Glutathione transferase, the target of this minibinder, came from a nematode of the group Rhabditina. The site consisted of several helices and neighbouring loops, with aromatic and aliphatic side chains bordered by charged ones.

Target sequence: MVDKPIANKRHQSILESTSNTGRFSGFAGKTPFDEAVVDSLADQYSDYRVEIKSYFYTAVGMMQGDKDQLKKDVLLPAREKFLGFITKFLKKNPSGFLVGDSVTWVDLLISEHCATMLEIAPDFLDGHPEVKAHMEKVRAIPNLKKWIETRPSSSF

Starting binder, 66 residues: GGLTEDQRVHLIEVIRVYRFMAAVRGDRSPETRAELLEGALRFARHLVKDPAFLRAVARLLREASQ

Modelled complex:
């Protein structure tokens, strides 16, 4: 059980300094423009997850359905839209990350989703080499690579 | 009440991204923990709008950060 006092002045000051009135975290984007782009990518991801839900839940055993038909009718069209969108950002950013010159949480989110989808549908990244390269770059970050190699196994 | 099935799937995603951010930073300072929590909550708001979900995320991440 966590027992740290919530009313600590240091914690209050940190929370105030991270408010939306002009403060940025490194993982959220480093400028107001980059933060807006990160938020936009997160919104696109959320819409994409709604679009693929029936396929995803069927593939992982949370719902009954025809997985092969749902792949064709649901997953692949949504994949083309979403990964095409992601590819435009990757092509415009020489850093190899989605936004700015360092990793943000949308890089981590999207790369982990791609790795999960490859376990479910090994051809998920066929035709999307920029997204594949991005996933490989993110997962090769040394401390992240070590965590991925040593973490407990899980279904997601 | 408890979280819906959809919300639990998204909770797993949020926890994984939090773990990845923690791994990348490696730093356990209070400043870094506050940044990781803020980032995770901003991300979580894009997945599920329900205040109960956001409270569950905040609770679990505070417990995980000790």
């Amino acid at each position: 059980m966590v027992d740290k006092p919530i009313a600590n002045k240091r914690h209050q000051s940190i929370l105030e300094s991270t408010s939306n009135t002009g403060r940025f975290s490194g993982f959220a984007g480093k400028t107001p423009f980059d933060e807006a782009v990160v938020d936009s990518l997160a919104d696109q991801y959320s819409d994409y997850r709604v679009e693929i839900k029936s396929y995803f839940y069927t593939a992982v055993g949370m719902m009954q359905g025809d997985k092969d038909q749902l792949k064709k009718d649901v997953l692949l069209p949504a994949r083309e839209k979403f990964l095409g969108f992601i590819t435009k950002f990757l092509k415009k950013n020489p850093s190899g990350f989605l936004v700015g010159d360092s990793v943000t949480w949308v890089d981590l989110l999207i790369s982990e989703h791609c790795a999960t989808m490859l376990e479910i549908a090994p051809d998920f990244l066929d035709g999307h080499p920029e997204v594949k390269a991005h996933m490989e770059k993110v997962r090769a970050i040394p401390n992240l690579k070590k965590w991925i190699e040593t973490r407990p196994s899980s279904s997601f | 009440g408890g979280l819906t099935e959809d919300q639990r799937v998204h909770l797993i995603e949020v926890i994984r991204v939090y773990r990845f951010m923690a791994a990348v930073r490696g730093d356990r300072s209070p400043e870094t923990r506050a940044e990781l929590l803020e980032g995770a909550l901003r991300f979580a708001r894009h997945l599920v709008k329900d205040p109960a979900f956001l409270r569950a995320v905040a609770r679990l991440l505070r417990e995980a950060s000790q």

All structures and binding effects described here were computed, and they remain estimates until tested by experiment. Each variant was made from the working design, the best found up to that point, and compared with it.

The first variant was E5D+R25G+E63K. In binder helix 1, Glu5 lay against target Met62 and Arg25 against target Phe27, while Glu63 in helix 3 had no lasting contact. The model expected binding to hold about level, and the working design was unchanged. Asp5 still reached Met62, whereas Gly25 only grazed Phe27, suggesting that the arginine's packing was dispensable in this combination.

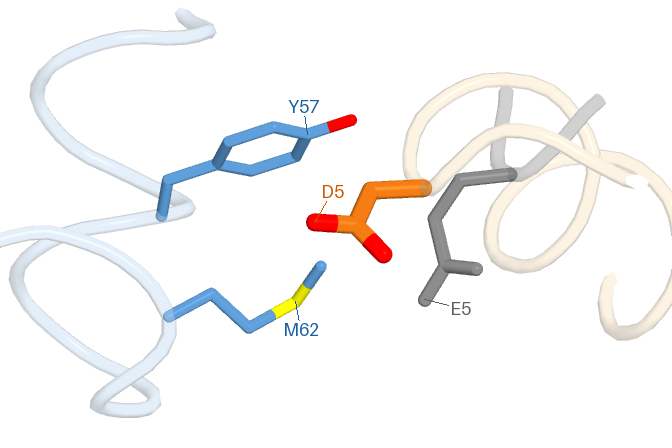
E5D near target Tyr57 and Met62, with the old side chain in gray, the new one in orange and target residues in blue. These views use one predicted model apiece and draw its polar contacts as dashes; the discussion ignores those that don't recur across predictions.

F20T+R25V+H46R involved both contacting helices. Binder Phe20 sat among target Leu108, Glu112, Leu144, Trp147, Ile148 and Arg151, Arg25 touched target Phe27, and His46 hydrogen-bonded to target Asp39 and Asp43. According to the prediction, these swaps made the binder worse at holding the target. Thr20 reached only the two leucines, although Val25 retained Phe27 and Arg46 formed a salt bridge with Asp43. Lost coverage at position 20 was a plausible cause, but it was not isolated.

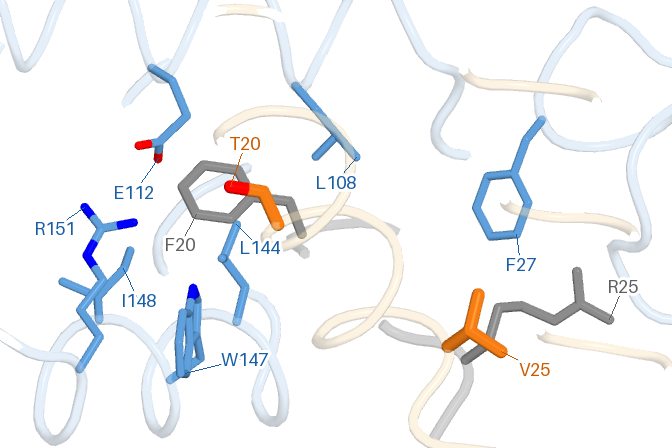
F20T and R25V with target Phe27, Leu108, Leu144, Trp147 and Arg151.

H46E replaced only the helix 2 histidine, which also touched target Ala42 and Ser46. The swap left predicted affinity essentially unaltered and was not kept. Glu46 rested against target Asp39 and Trp105, with its negative charge near both Asp39 and Asp43. The contacts did not explain why this apparent repulsion was tolerated.

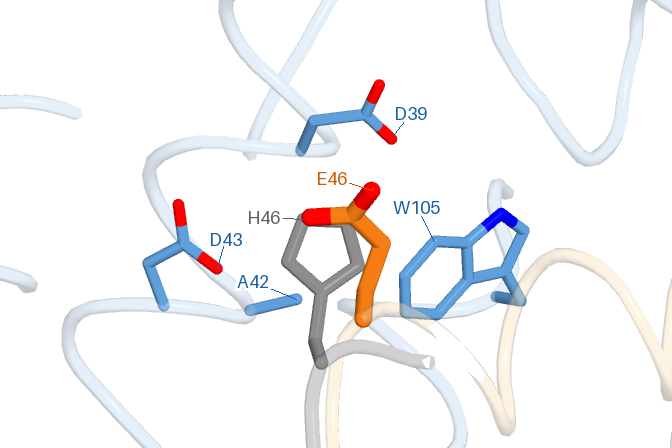
H46E with target Asp39, Ala42, Asp43 and Trp105.

E35I removed a helix 2 glutamate that touched target Ser25 and hydrogen-bonded to the backbone of target Gly26. The binder was computed to bind much as before, and the swap was set aside. Ile35 merely brushed target Arg23 and Phe24, so the glutamate's original contacts probably offered little net benefit.

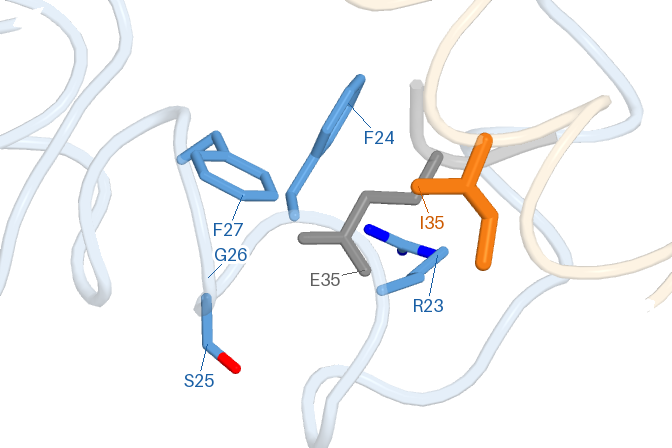
E35I beside the target loop from Arg23 to Phe27.

V17W altered a helix 1 valine nestled against target Leu108 and Leu109. The model expected binding to fall sharply. No reliable bound arrangement emerged, leaving no new contacts to interpret. The bulky indole may have been too large for a space suited to valine.

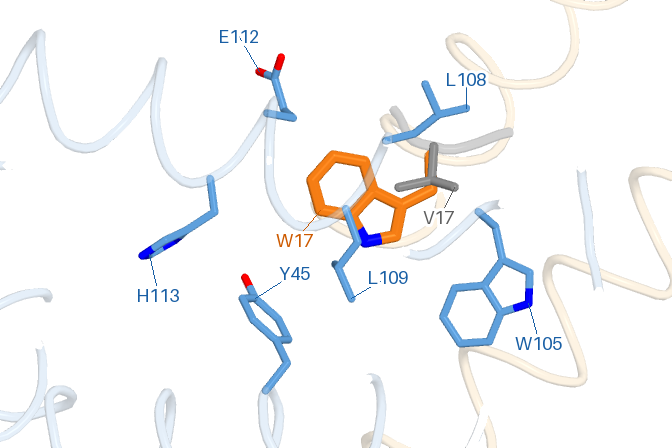
V17W with target Tyr45, Trp105, Leu108 and Leu109.

R62I changed a helix 3 arginine that had no persistent target partner. According to the prediction, the binder was no better or worse at holding the target, and Arg62 stayed. Isoleucine likewise found no partner, as would be expected of a position outside the interface.

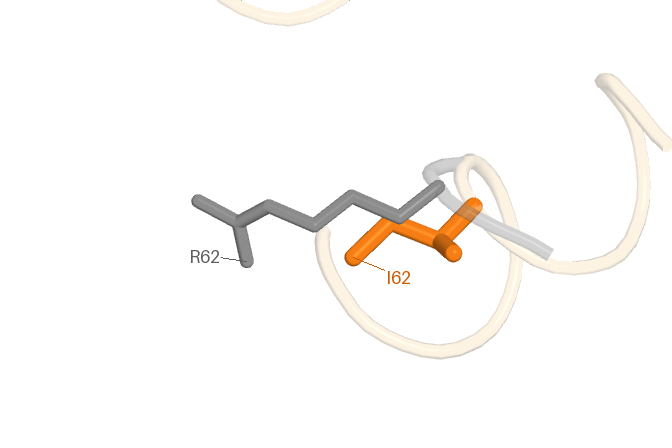
R62I, with no target residue near enough to be drawn.

E35Q returned to the binder glutamate beside target Ser25 and Gly26. The swap increased predicted affinity and entered the working design. Gln35 lay against target Phe24 and hydrogen-bonded to Ser25. Binder Arg25 and Glu38 gained contacts with Ser25 and Phe24, respectively, although binder Asp6 lost its packing against target Tyr57. The neutral amide may have helped this target loop settle against the binder.

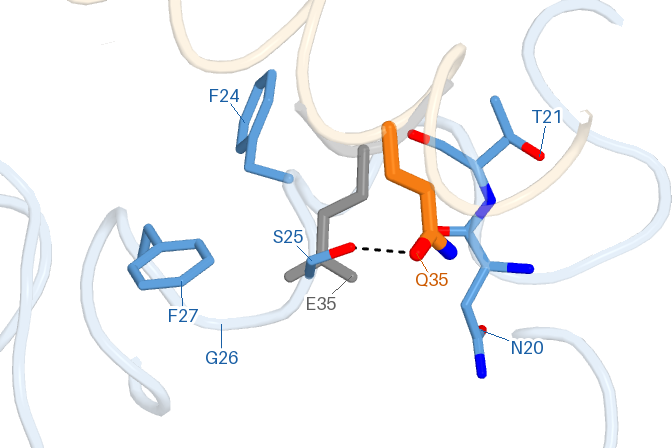
E35Q with target Phe24, Ser25, Gly26 and Phe27.

I12V shortened a helix 1 residue that lacked a stable contact in the new working design. The binder was predicted to bind about as readily as before, and Ile12 was retained. Val12 touched target Phe156, but several recently gained contacts with target Phe24 and Ser25 disappeared, possibly offsetting any benefit.

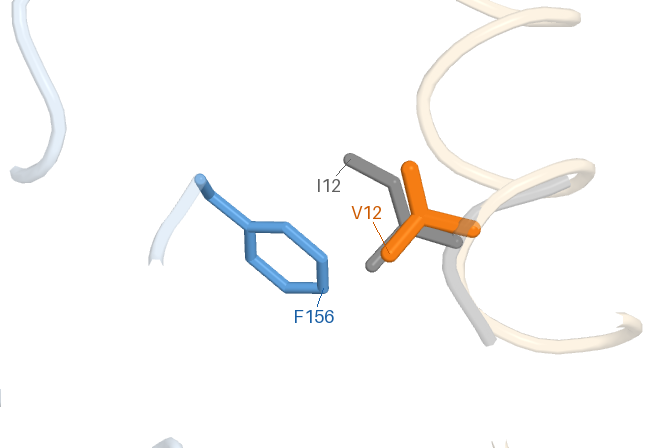
I12V beside target Phe156.

Q35V replaced the binder glutamine that engaged target Phe24 and Ser25. For this swap, the model expected binding to fall. Val35 touched Ser25 without a hydrogen bond, and binder Glu38 lost Phe24. Like isoleucine earlier, valine had no polar group with which to reproduce glutamine's bond, which probably mattered here.

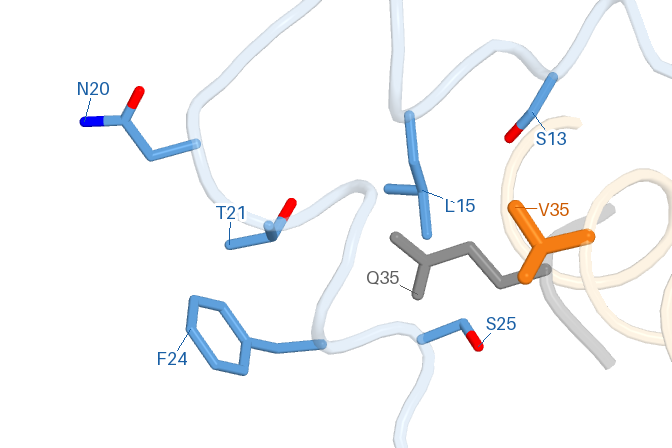
Q35V with target Asn20, Thr21, Phe24 and Ser25.

D6P+Q35I+E38P changed the same glutamine, along with binder Glu38, which touched target Phe24, and binder Asp6, which formed a salt bridge with target Lys53 and a hydrogen bond with target Tyr57. The prediction was a binder worse at holding the target. Pro6 met Tyr57 without either polar interaction, Ile35 contacted target Ile14, and Pro38 scarcely reached target Gly22. Both lost polar bonds and the strain of proline in helices could have contributed.

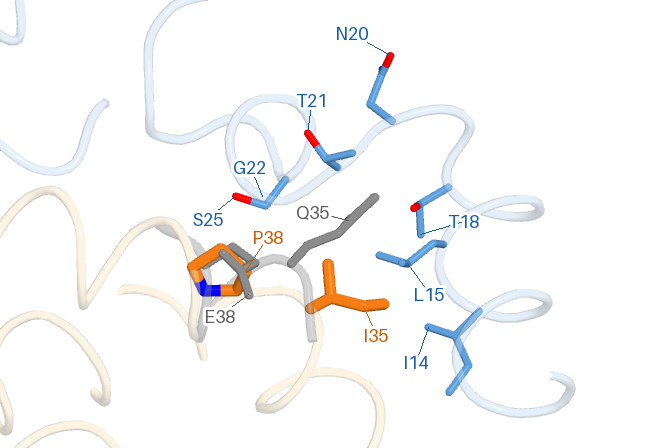
Q35I and E38P with target Ile14, Gly22 and Ser25.

D6H+V17Y+F20Y spanned binder helix 1, where Asp6 paired with target Lys53, Val17 met target Leu108 and Leu109, and Phe20 occupied the patch around target Leu144 and Trp147. Together the swaps greatly decreased predicted affinity, and the complex could not be modelled with confidence. Crowding at position 17 would agree with V17W, though the other swaps could not be excluded as causes.

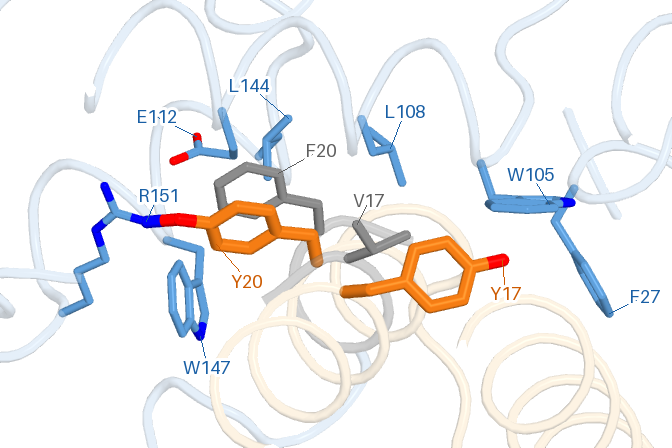
F20Y and V17Y with target Trp105, Leu108, Leu144 and Trp147.

M21R+R25S+E38F affected binder Met21, which touched target Phe27 and Leu108, Arg25, beside target Ser25 and Phe27, and Glu38, beside target Phe24. The binder was computed to bind far less readily, with no dependable placement on the target. Burying arginine's charge in methionine's nonpolar surroundings was one reasonable explanation, but that swap was not tried alone.

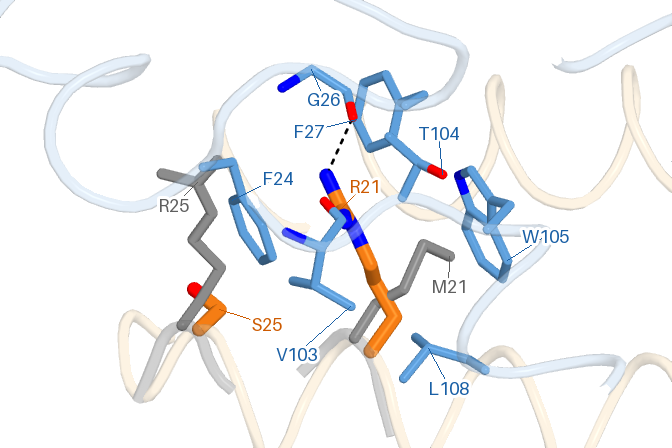
M21R and R25S with target Phe24, Phe27, Trp105 and Leu108.

L36S exchanged a helix 2 leucine that leaned on target Phe27. The model expected binding to weaken. Ser36 hardly reached the ring, and contacts gained by binder Val24 and Phe43 apparently did not compensate. A small polar side chain probably left Phe27 less well covered.

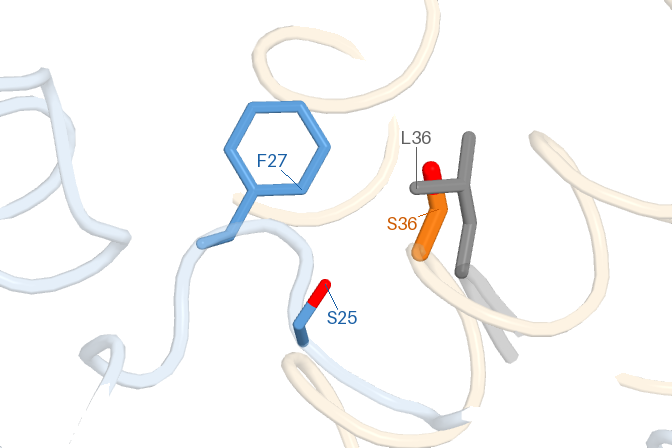
L36S with target Ser25 and Phe27.

F20D+V24I+Q35E changed binder Phe20 in the patch around target Trp147, Val24 against target Phe27, and Gln35 against target Phe24 and Ser25. According to the prediction, the combination made the binder better at holding the target, and it became the working design. Asp20 retained contact with target Leu108, Glu112 and Leu144, hydrogen-bonded to Trp147 and formed a salt bridge with target Arg151. Ile24 reached target Phe27, Leu108, Ile141 and Leu144 and made a backbone hydrogen bond to target Asn143. The restored Glu35 kept glutamine's contacts.

Polar pairing at position 20 and fuller packing at 24 may together have outweighed the like charges of Asp20 and Glu112, although neither swap could be credited separately. Nearby, binder Arg16 lost its salt bridge to Glu112 and gained a hydrogen bond to the backbone of target Ser154.

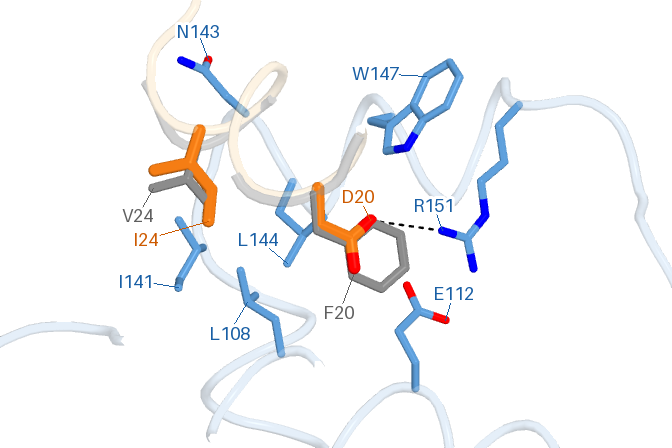
F20D and V24I with target Leu108, Glu112, Ile141, Asn143, Leu144, Trp147 and Arg151.

G39I added a side chain where a helix 2 glycine only skimmed target Phe24. The swap did not appreciably alter predicted affinity and was not adopted. Ile39 contacted target Phe27, Ala28 and Trp105, but binder Arg16 lost its bond to the Ser154 backbone and approached the positive target Arg151. Gains and losses may have cancelled.

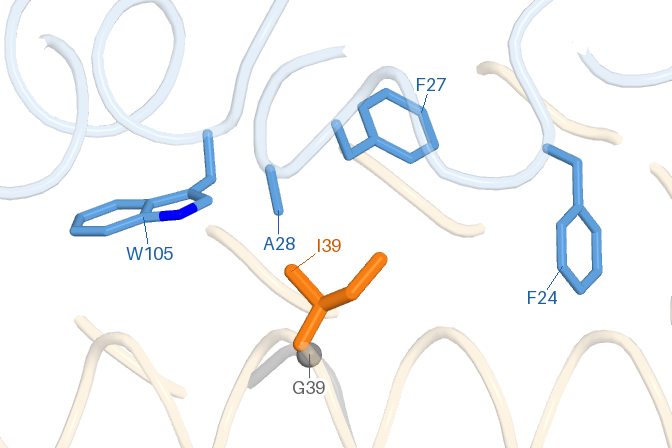
G39I with target Phe24, Phe27, Ala28 and Trp105.

M21L replaced the binder methionine lying against target Phe27 and Leu108. The binder was now predicted to bind less readily. Leu21 kept both partners and added target Trp105, yet binder Val9 and Glu13 lost target Phe156, and Arg16 lost its bond to the Ser154 backbone. Branched leucine may have seated helix 1 less well than flexible methionine.

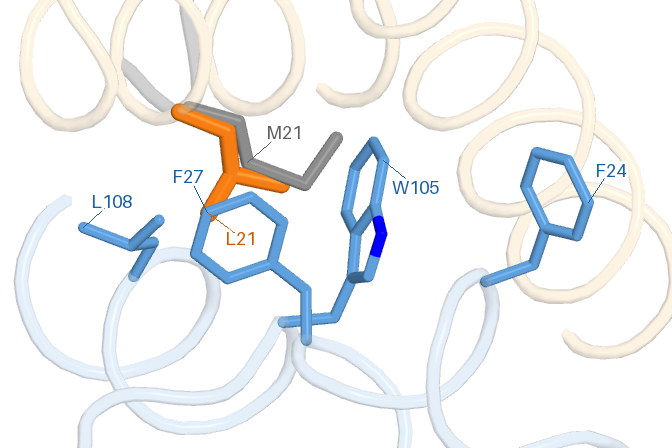
M21L with target Phe24, Phe27, Trp105 and Leu108.

R25S+R28P+L61A removed binder Arg25, then hydrogen-bonded to target Ser25 and touching target Phe27, together with loop residue Arg28 and helix 3 residue Leu61, neither in regular contact. The model expected binding to hold, and the working design stood. Ser25 of the binder made only glancing contact with Phe27, while Pro28 and Ala61 found no partners. A long side chain at binder position 25 again seemed optional.

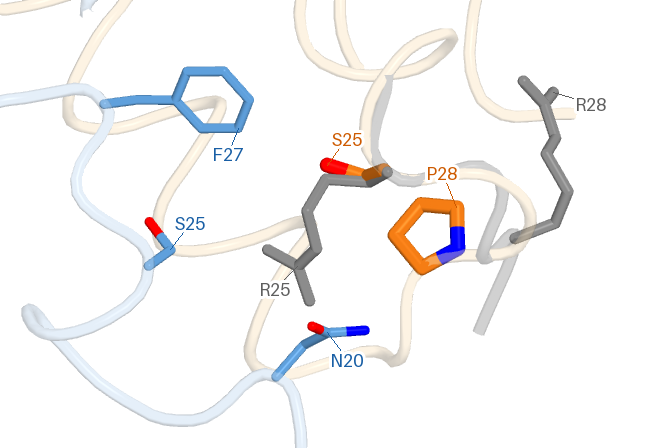
R25S and R28P with target Asn20, Ser25 and Phe27.

H10D changed a helix 1 histidine resting against target Arg49. By the prediction, the binder held the target about equally well, and the swap was not carried forward. Asp10 formed a salt bridge with Arg49, while binder Asp20 lost its hydrogen bond to target Trp147, perhaps an even exchange.

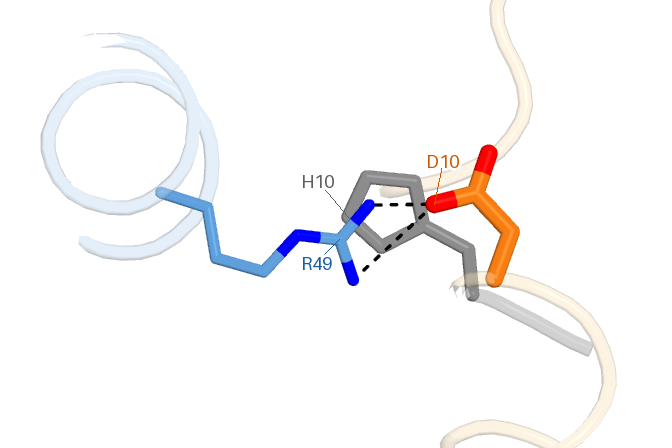
H10D beside target Arg49.

The best design overall was the one produced by F20D+V24I+Q35E. Because position 35 had reverted to glutamate, it differed from the start only by F20D+V24I. It was predicted to bind better than the starting binder, with a confidently modelled interface.

Final binder: GGLTEDQRVHLIEVIRVYRDMAAIRGDRSPETRAELLEGALRFARHLVKDPAFLRAVARLLREASQ

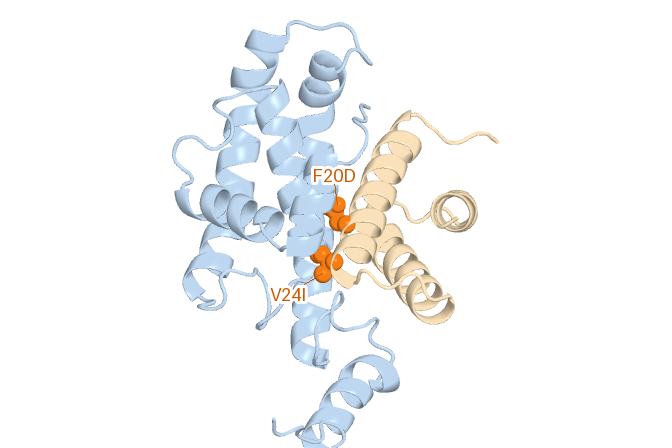
The whole final complex, with the target in pale blue, the binder in pale orange and side chains that differ from the start as orange spheres.

Taken together, the predictions favored a binder with closely fitted nonpolar side chains over target Phe27, Trp105, Leu108, Leu109 and Leu144: a small valine at binder position 17, a flexible methionine at 21, isoleucine at 24 and leucine at 36. Alongside Ile24, they favored aspartate at position 20, paired with target Trp147 and Arg151. At position 35, the preferred designs had a polar side chain that touched target Phe24 and hydrogen-bonded to target Ser25. Around this centre, binder Asp6, Glu13 and Arg42 formed salt bridges with target Lys53, Arg49 and the Glu35 and Asp39 pair, respectively, though their individual worth was not tested.

Swaps at binder positions 10, 12 and 39 showed that a new contact need not raise predicted affinity. The predictions disfavored a large aromatic at 17, leucine at 21, serine at 36 and valine in place of glutamine at 35. Less conclusively, since these swaps came only in combinations, they argued against threonine at 20, arginine at 21 and prolines within the contacting helices.